# Minibinder mutations against a bacterial YhcG N-terminal domain-containing protein

A tryptophan lies among the helices of the binding site on this target, a bacterial YhcG N-terminal domain-containing protein. Around it are nonpolar side chains, several basic ones and a loop. All structures and changes in binding described here come from computation, not measurement.

Target sequence: MLDINFNQIIEMIEKRKNNAYRKVNEEMILLYLEVGKFLYELKENSNYGDKITTKASDFMKNNYPTIKGFTKRNIKRMIQFYSTYKEDEIATPLVTQLSWTNNLLILSGAKSKEERHFYLKLSIKNNYSKRELDRQVYFKI

Starting binder, 78 residues: NIEPYAGMTIEEALAEAKALALLIESMIKDFPEEVDEDDEDLSEAELDEKLFGVAAHSYLKIKLKEVRKAIKELEEMQ

Predicted complex (target, then binder):
């Protein structure tokens, strides 16, 4: 058995990989807010209504097929996501720290602005602890 | 497209770009390439997670292409 703990190298690699995943999640959530804002404002300022989601989904499918995730279902979620949190300075820095799935759970489950803020804060605390602990256990086994 | 590496020597920038490419290549493997939206066995939450994963996969492929282009440009400056 070596006296030197080379497992520190694995911990360093894991830490960098986890930071990279967190940054990707943040960028994707920010993108969804931006797309949601754009389409929300088009929907509000036009007679297209729900046709905006279909038009956007078809455009992405036909013109940029290698960019995935812009289905009609997901675009509806992006619009709802933006409309719920627009001008909410407390929520905006929090939502980028959560997974998309957890953000959607809060959207569907919370009934007020105050309840959404509570679940955002709680989910960040639990997700950070659970995710970090799970990854430490996984790499050590 | 080498602006993020300004203030470095070419050797330093090239080393960082190559490390980033390897990291992105590793992360891509953790995200699904496709999702069957009509899969009856998927819950709504599972479908939403897979849709995000597919989107992340395609985003990372675009970033990898950009990083590889930067590597090629840096190698041509040597």
């Amino acid at each position: 058995m070596l006296d030197i703990n080379f497992n520190q190298i694995i911990e360093m690699i894991e830490k960098r990989k986890n930071n990279a995943y967190r940054k990707v999640n943040e960028e994707m959530i920010l993108l969804y807010l931006e797309v949601g804002k754009f389409l929300y404002e088009l929907k509000e300022n036009s007679n297209y209504g729900d046709k905006i989601t279909t038009k956007a989904s078809d455009f992405m499918k036909n013109n940029y097929p290698t960019i995935k995730g812009f289905t009609k279902r997901n675009i509806k979620r992006m619009i709802q996501f933006y409309s719920t949190y627009k001008e909410d300075e407390i929520a905006t820095p929090l939502v980028t720290q959560l997974s998309w799935t957890n953000n959607l759970l809060i959207l569907s489950g919370a009934k007020s602005k105050e309840e959404r803020h509570f679940y955002l804060k709680l989910s960040i605390k639990n997700n950070y602890s659970k995710r970090e602990l799970d990854r430490q256990v996984y790499f050590k086994i | 497209n080498i602006e993020p590496y300004a203030g470095m020597t070419i050797e330093e920038a090239l080393a960082e770009a190559k490390a980033l490419a390897l990291l992105i290549e590793s992360m891509i493997k953790d995200f699904p390439e496709e999702v069957d939206e009509d899969d009856e066995d998927l819950s709504e939450a599972e479908l939403d997670e897979k849709l995000f994963g597919v989107a992340a996969h395609s985003y990372l492929k675009i970033k990898l292409k950009e990083v590889r282009k930067a590597i090629k440009e840096l190698e041509e400056m040597q």

That tryptophan is target W100, and binder F52, on helix 2, rests against it and against N25, M28 and Y32. From the same helix, D48 forms salt bridges with target R73 and R77, while V54, S58 and I62 follow the target loop at I67 and K68. Binder helix 1 meets target K17, A20, Y21 and V24. Each candidate is made from the running best and compared with it. Mutations are always in the binder.

## L51->G

A change is made to the binder: L51->G. The predicted outcome for binding is essentially no change. L51, on helix 2, only grazes target G69, T71 and R73, and glycine makes no lasting contact. Elsewhere, binder E49, A56 and Y59 gain contacts while F52 and S58 lose some, which may even out. The starting design remains the running best.

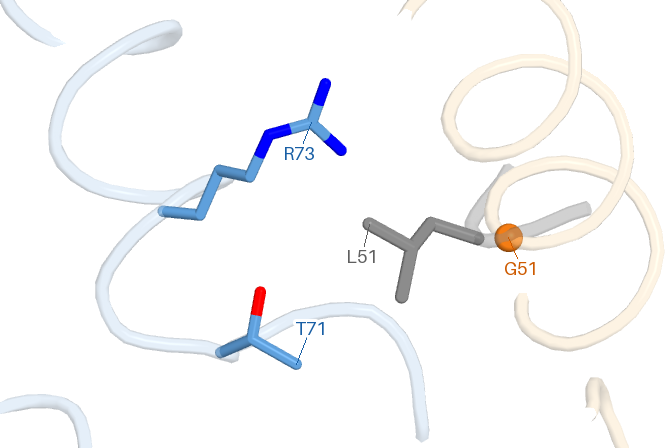
L51->G near target T71 and R73, with the old side chain gray, the new one orange and target residues blue. Here and below, any dashes link polar atoms that lie close in one sampled model; the discussion ignores those that don't recur across predictions.

## E49->A/F52->V

Binding to the target under E49->A/F52->V is predicted to be severely impaired. On helix 2, E49 only brushes target T101, whereas F52 fills the space by M28, Y32 and W100. The candidate has no reliable bound structure and is dropped. Losing the aromatic ring is the likelier cause, though the mutations are not separated.

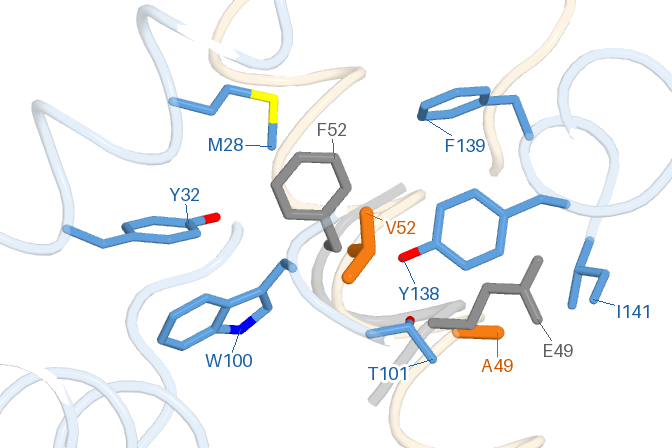
E49->A/F52->V with target M28, Y32, W100 and T101.

## S26->E/V54->L

Should the binder carry S26->E/V54->L, its affinity for the target is expected to rise. On helix 1, a hydrogen bond from S26 to target K17 becomes a salt bridge, with E26 also lying along the lysine. On helix 2, L54 keeps the contact with target K68, and binder F52 now reaches I29. Charge pairing and a longer nonpolar side chain could each contribute. Both mutations enter the running best.

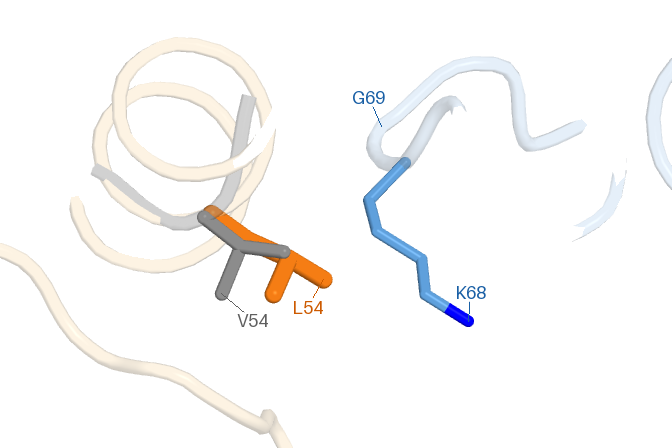
V54->L beside target K68 and G69.

## F52->V/A55->I

The binder next receives F52->V/A55->I, and the predicted outcome is a steep decline. F52 contacts target N25, M28, I29, Y32 and W100, while A55, one turn along helix 2, lightly touches M28, Y32, K68 and G69. The candidate cannot be placed with confidence and is discarded. Added bulk at 55 apparently does not replace the ring, and may itself crowd the interface.

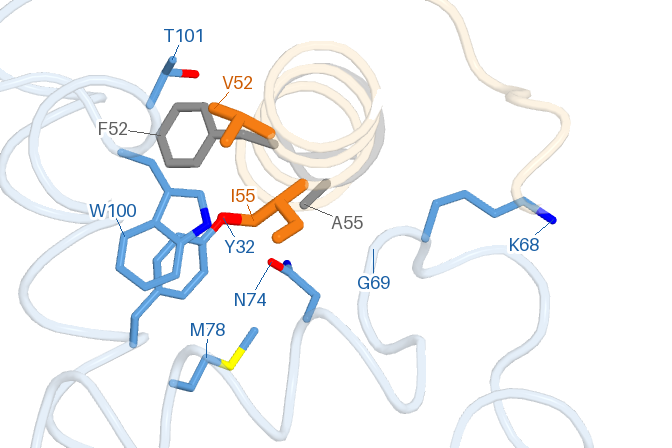
F52->V/A55->I with target Y32, K68, G69 and W100.

## E44->R/K50->Y

Modelled binding under E44->R/K50->Y is greatly impaired. E44, on helix 2, makes a salt bridge and a backbone hydrogen bond with target R73. Arginine still touches R73 but brings positive charge against positive charge, and binder M27, L47 and F52 also lose contacts. Neither residue at 50 engages the target, so repulsion is the more plausible explanation. The running best is unchanged.

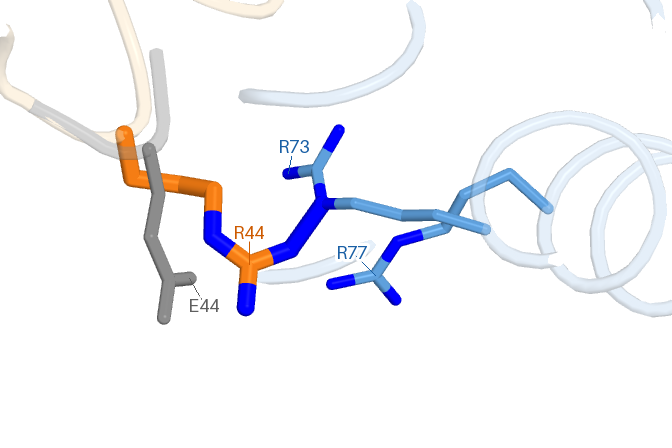
E44->R facing target R73 and R77.

## K18->Q/L54->I

With K18->Q/L54->I in the binder, affinity is expected to fall. Position 18, on helix 1, stays clear of the target. I54 still meets target K68, but binder F52 loses I29. Isoleucine, like the original valine, branches close to the backbone and may suit this helical position less well than leucine, although K18->Q could also matter. Neither is kept.

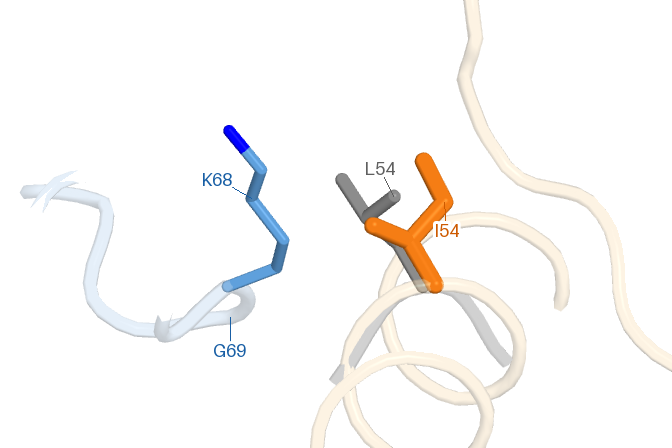
L54->I beside target K68 and G69.

## M27->W/D30->Q

Helix 1 is changed by M27->W/D30->Q. The predicted outcome is a large decline. M27 lies across target A20, Y21 and V24, and D30 rests on Y21 and hydrogen-bonds to it. No dependable complex emerges for the candidate, which is rejected. A rigid indole may not fit where flexible methionine does, and glutamine may disturb the bond to Y21.

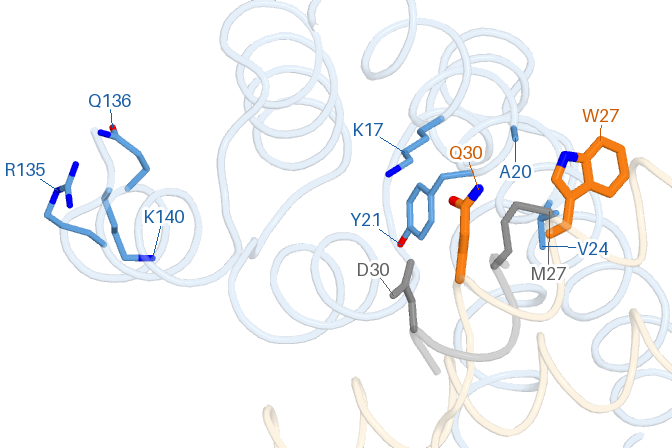
M27->W/D30->Q with target K17, A20, Y21 and V24.

## K50->F/S58->E

Under K50->F/S58->E, computed binding is badly impaired. K50 has no stable target contact, but S58, further along helix 2, nestles against target I67 and K68 and hydrogen-bonds to the K68 backbone. The candidate's placement is uncertain, and it is set aside. Glutamate is probably too long for this spot and cannot donate serine's hydrogen bond, though an effect of F50 is not excluded.

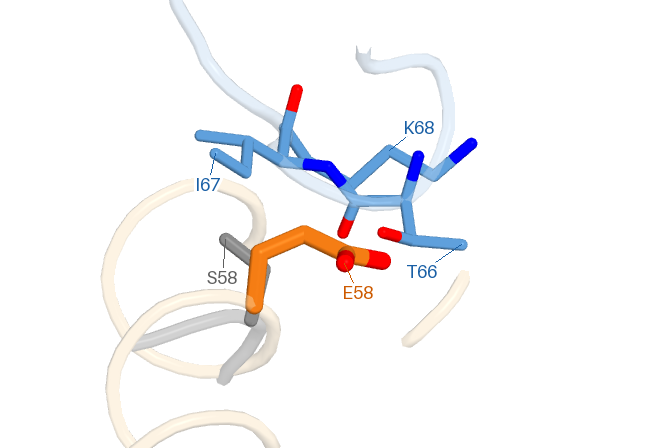
S58->E laid onto the earlier design's pose, with target T66, I67 and K68.

## E37->K

Should the binder carry E37->K, its predicted affinity drops sharply. E37 sits in the loop between the helices and leans on target T71. With lysine, no trustworthy binding arrangement is found. The T71 contact alone hardly explains this, but charge reversal near a basic surface that includes R73 might. E37 stays.

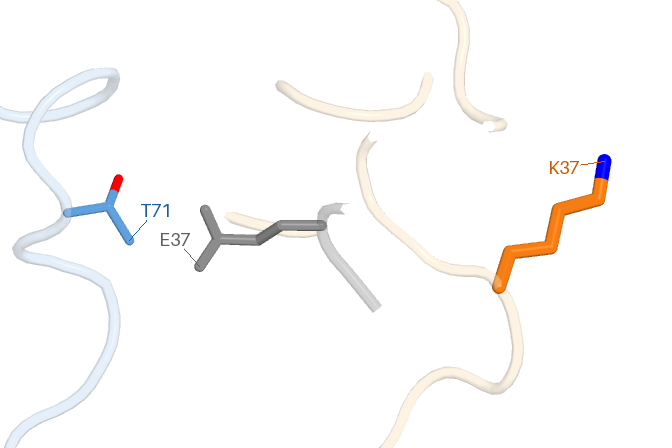
E37->K laid onto the earlier design's pose, with target T71.

## L47->N/E49->L

Helix 2 takes L47->N/E49->L, and the outcome is a marked decline in predicted binding. L47 lies against target R73, whose long stem offers nonpolar surface, and E49 skims T101. The candidate has no well-defined bound position and is dropped. Asparagine is more polar and less favorable to a helix than leucine, while L49 removes a negative charge. Either could be responsible.

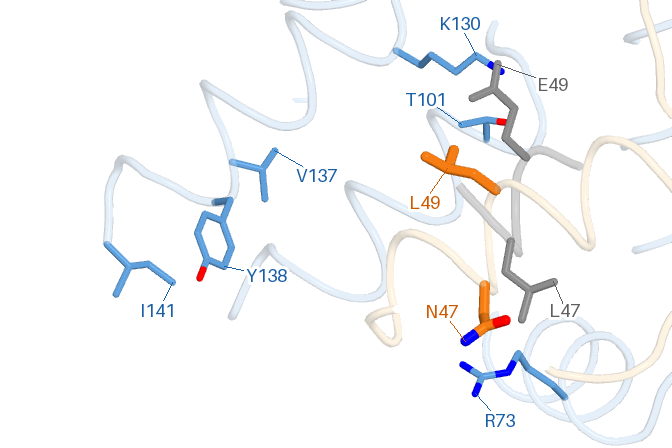
L47->N/E49->L with target R73, T101 and K130.

## F52->M/A55->K

Binding under F52->M/A55->K is predicted to be heavily impaired. F52 gives up its ring beside target Y32 and W100, and a long, charged side chain replaces A55 at the edge of M28, Y32 and the K68 loop. The complex cannot be modelled reliably, and the running best stands. As with valine, the result is consistent with a need for a ring at 52, but each replacement comes with a second mutation.

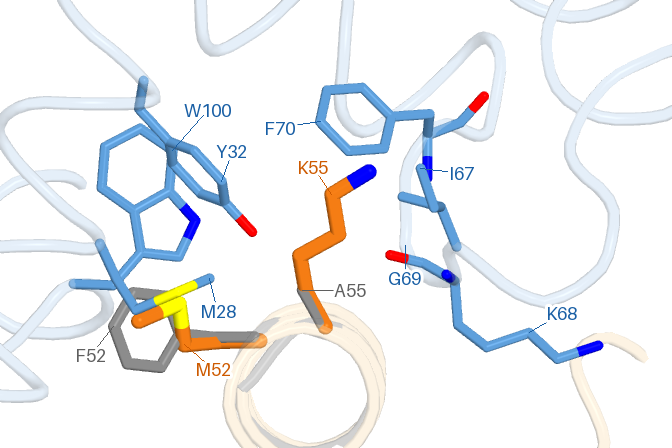
F52->M/A55->K laid onto the earlier design's pose, with target M28, Y32, K68 and W100.

## L47->F/K50->I

If the binder carries L47->F/K50->I, its affinity is expected to fall steeply. F47 touches target R73 as leucine does, and position 50 remains free of the target. Binder E44 gains packing with R73, while F52 loses I29. These small shifts do not explain so large a decline. Both mutations are discarded.

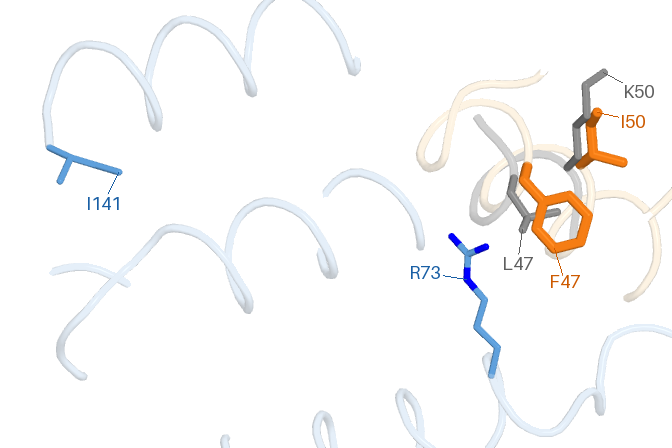
L47->F/K50->I with target R73 and I141.

## D41->S

A change is made to the binder's loop: D41->S. The predicted outcome is an improvement. Neither residue holds a contact with the target, so the interface offers no explanation. Serine might ease repulsion within this acidic loop or help start helix 2. It joins the running best.

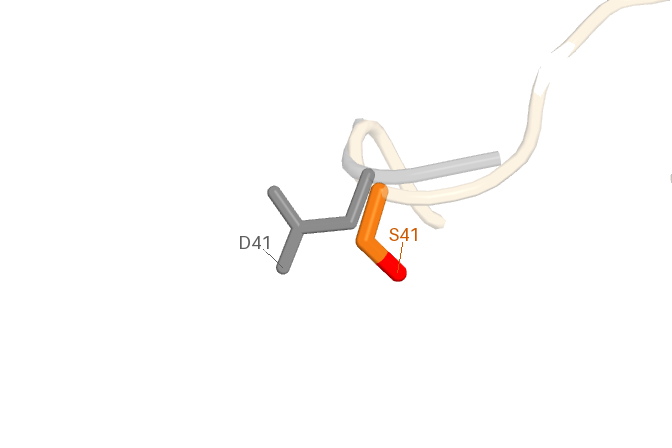
D41->S, with no target residue close enough to be drawn.

## L51->G

Binding under L51->G, now applied to a binder with E26, S41 and L54, is predicted to be severely impaired. Here L51 sits firmly against target R73, whereas glycine only grazes Y32, G69 and N74. Binder A55 gains Y32, but F52 loses I29. The same mutation is neutral in the starting design, where L51 is scarcely engaged, so its cost seems to depend on how much packing the leucine supplies. L51 is retained.

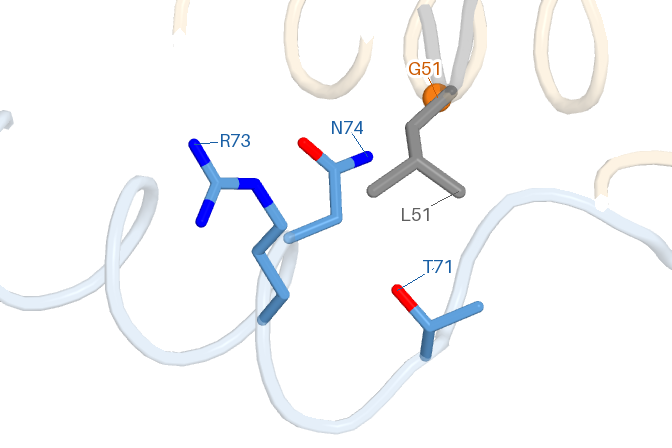
L51->G near target T71, R73 and N74.

## E44->D/D48->Y

Should the binder carry E44->D/D48->Y, a large fall in affinity is predicted. Both helix 2 acids pair with target R73, and D48 also pairs with R77 and touches L104. The candidate yields no credible bound structure and is rejected. Tyrosine removes a charge and adds bulk, while aspartate shortens the reach from 44, so both may weaken the pairing with the arginines.

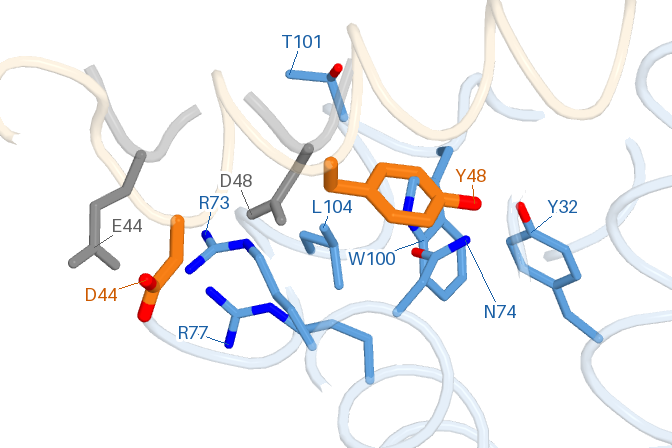
E44->D/D48->Y laid onto the earlier design's pose, with target R73, R77 and L104.

## F31->R/E49->K

The binder receives F31->R/E49->K, and the predicted outcome is a decline. Loop residue F31 lies against target Y21 and F139, contacts that arginine loses. In the running best, E49 touches target F139 and K140 and hydrogen-bonds to the K140 backbone, whereas K49 puts a like charge near K140. Binder L23 and L51 gain contacts, but D30 and F52 lose some. Lost aromatic packing and repulsion probably both count. Neither mutation is kept.

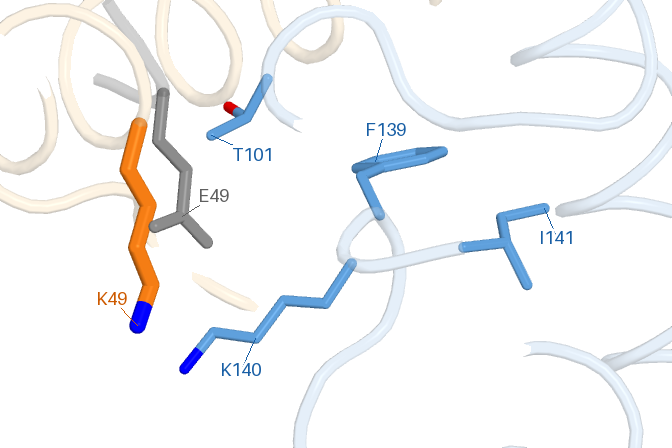
E49->K with target T101, F139 and K140.

## I10->V/A45->I

Binding under I10->V/A45->I is predicted to be improved. Position 10, on helix 1, is out of contact before and after. On helix 2, A45 has no lasting target contact, but isoleucine extends to target T101, L104 and L105. Binder L54 also gains G69, and A56 gains M28. Covering the leucine patch is the likely benefit, although I10->V is not tested alone. Both are carried forward.

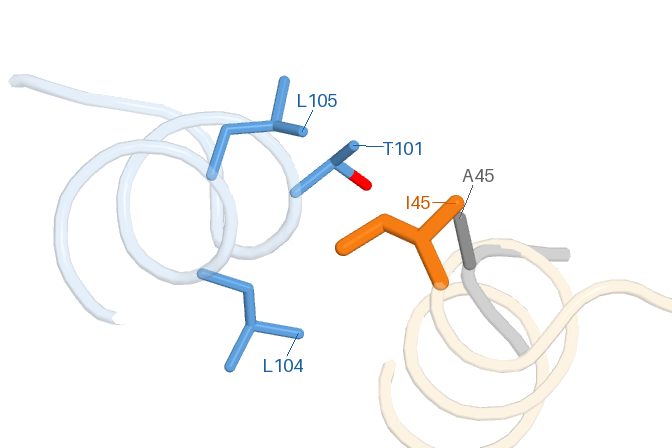
A45->I with target T101, L104 and L105.

## The final design

The best design overall carries I10->V/S26->E/D41->S/A45->I/V54->L. Its predicted binding is far better than that of the starting design, and its interface is modelled with confidence. E26 no longer shows a steady contact with target K17 in this model, while E49 hydrogen-bonds to target T101 and forms a salt bridge with K130.

Final sequence: NIEPYAGMTVEEALAEAKALALLIEEMIKDFPEEVDEDDESLSEIELDEKLFGLAAHSYLKIKLKEVRKAIKELEEMQ

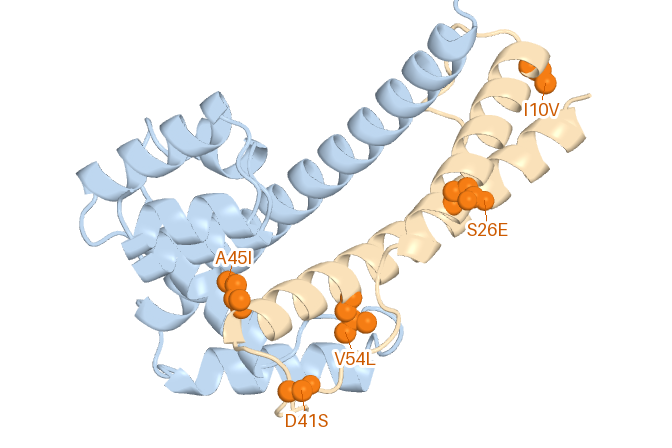
The whole final complex, with the target pale blue, the binder pale orange and side chains that differ from the start as orange spheres.

## What the predictions favor

The predictions favor a helix 2 centered on F52, with its ring among target M28, I29, Y32 and W100. Aliphatic side chains support it: isoleucine at 45 for target L104 and L105, leucines at 47 and 51 for R73, and leucine at 54 for K68. Small residues suit 55 and 58, where serine bonds to the target loop's backbone. Acids are favored at 44 and 48, facing R73 and R77, and at 37 and 49. Binder M27, D30 and F31 cover the area around target Y21, and serine is preferred at 41 without touching the target.

The changes to avoid are positive charge at 37, 44 or 49, loss of the ring at 31 or 52, added bulk at 27, 48, 55 or 58, and glycine in place of a well-packed L51. All candidates that replace K50 also fare poorly, despite its lack of contacts. Most of these preferences rest on paired mutations, so the role of any single position remains an inference.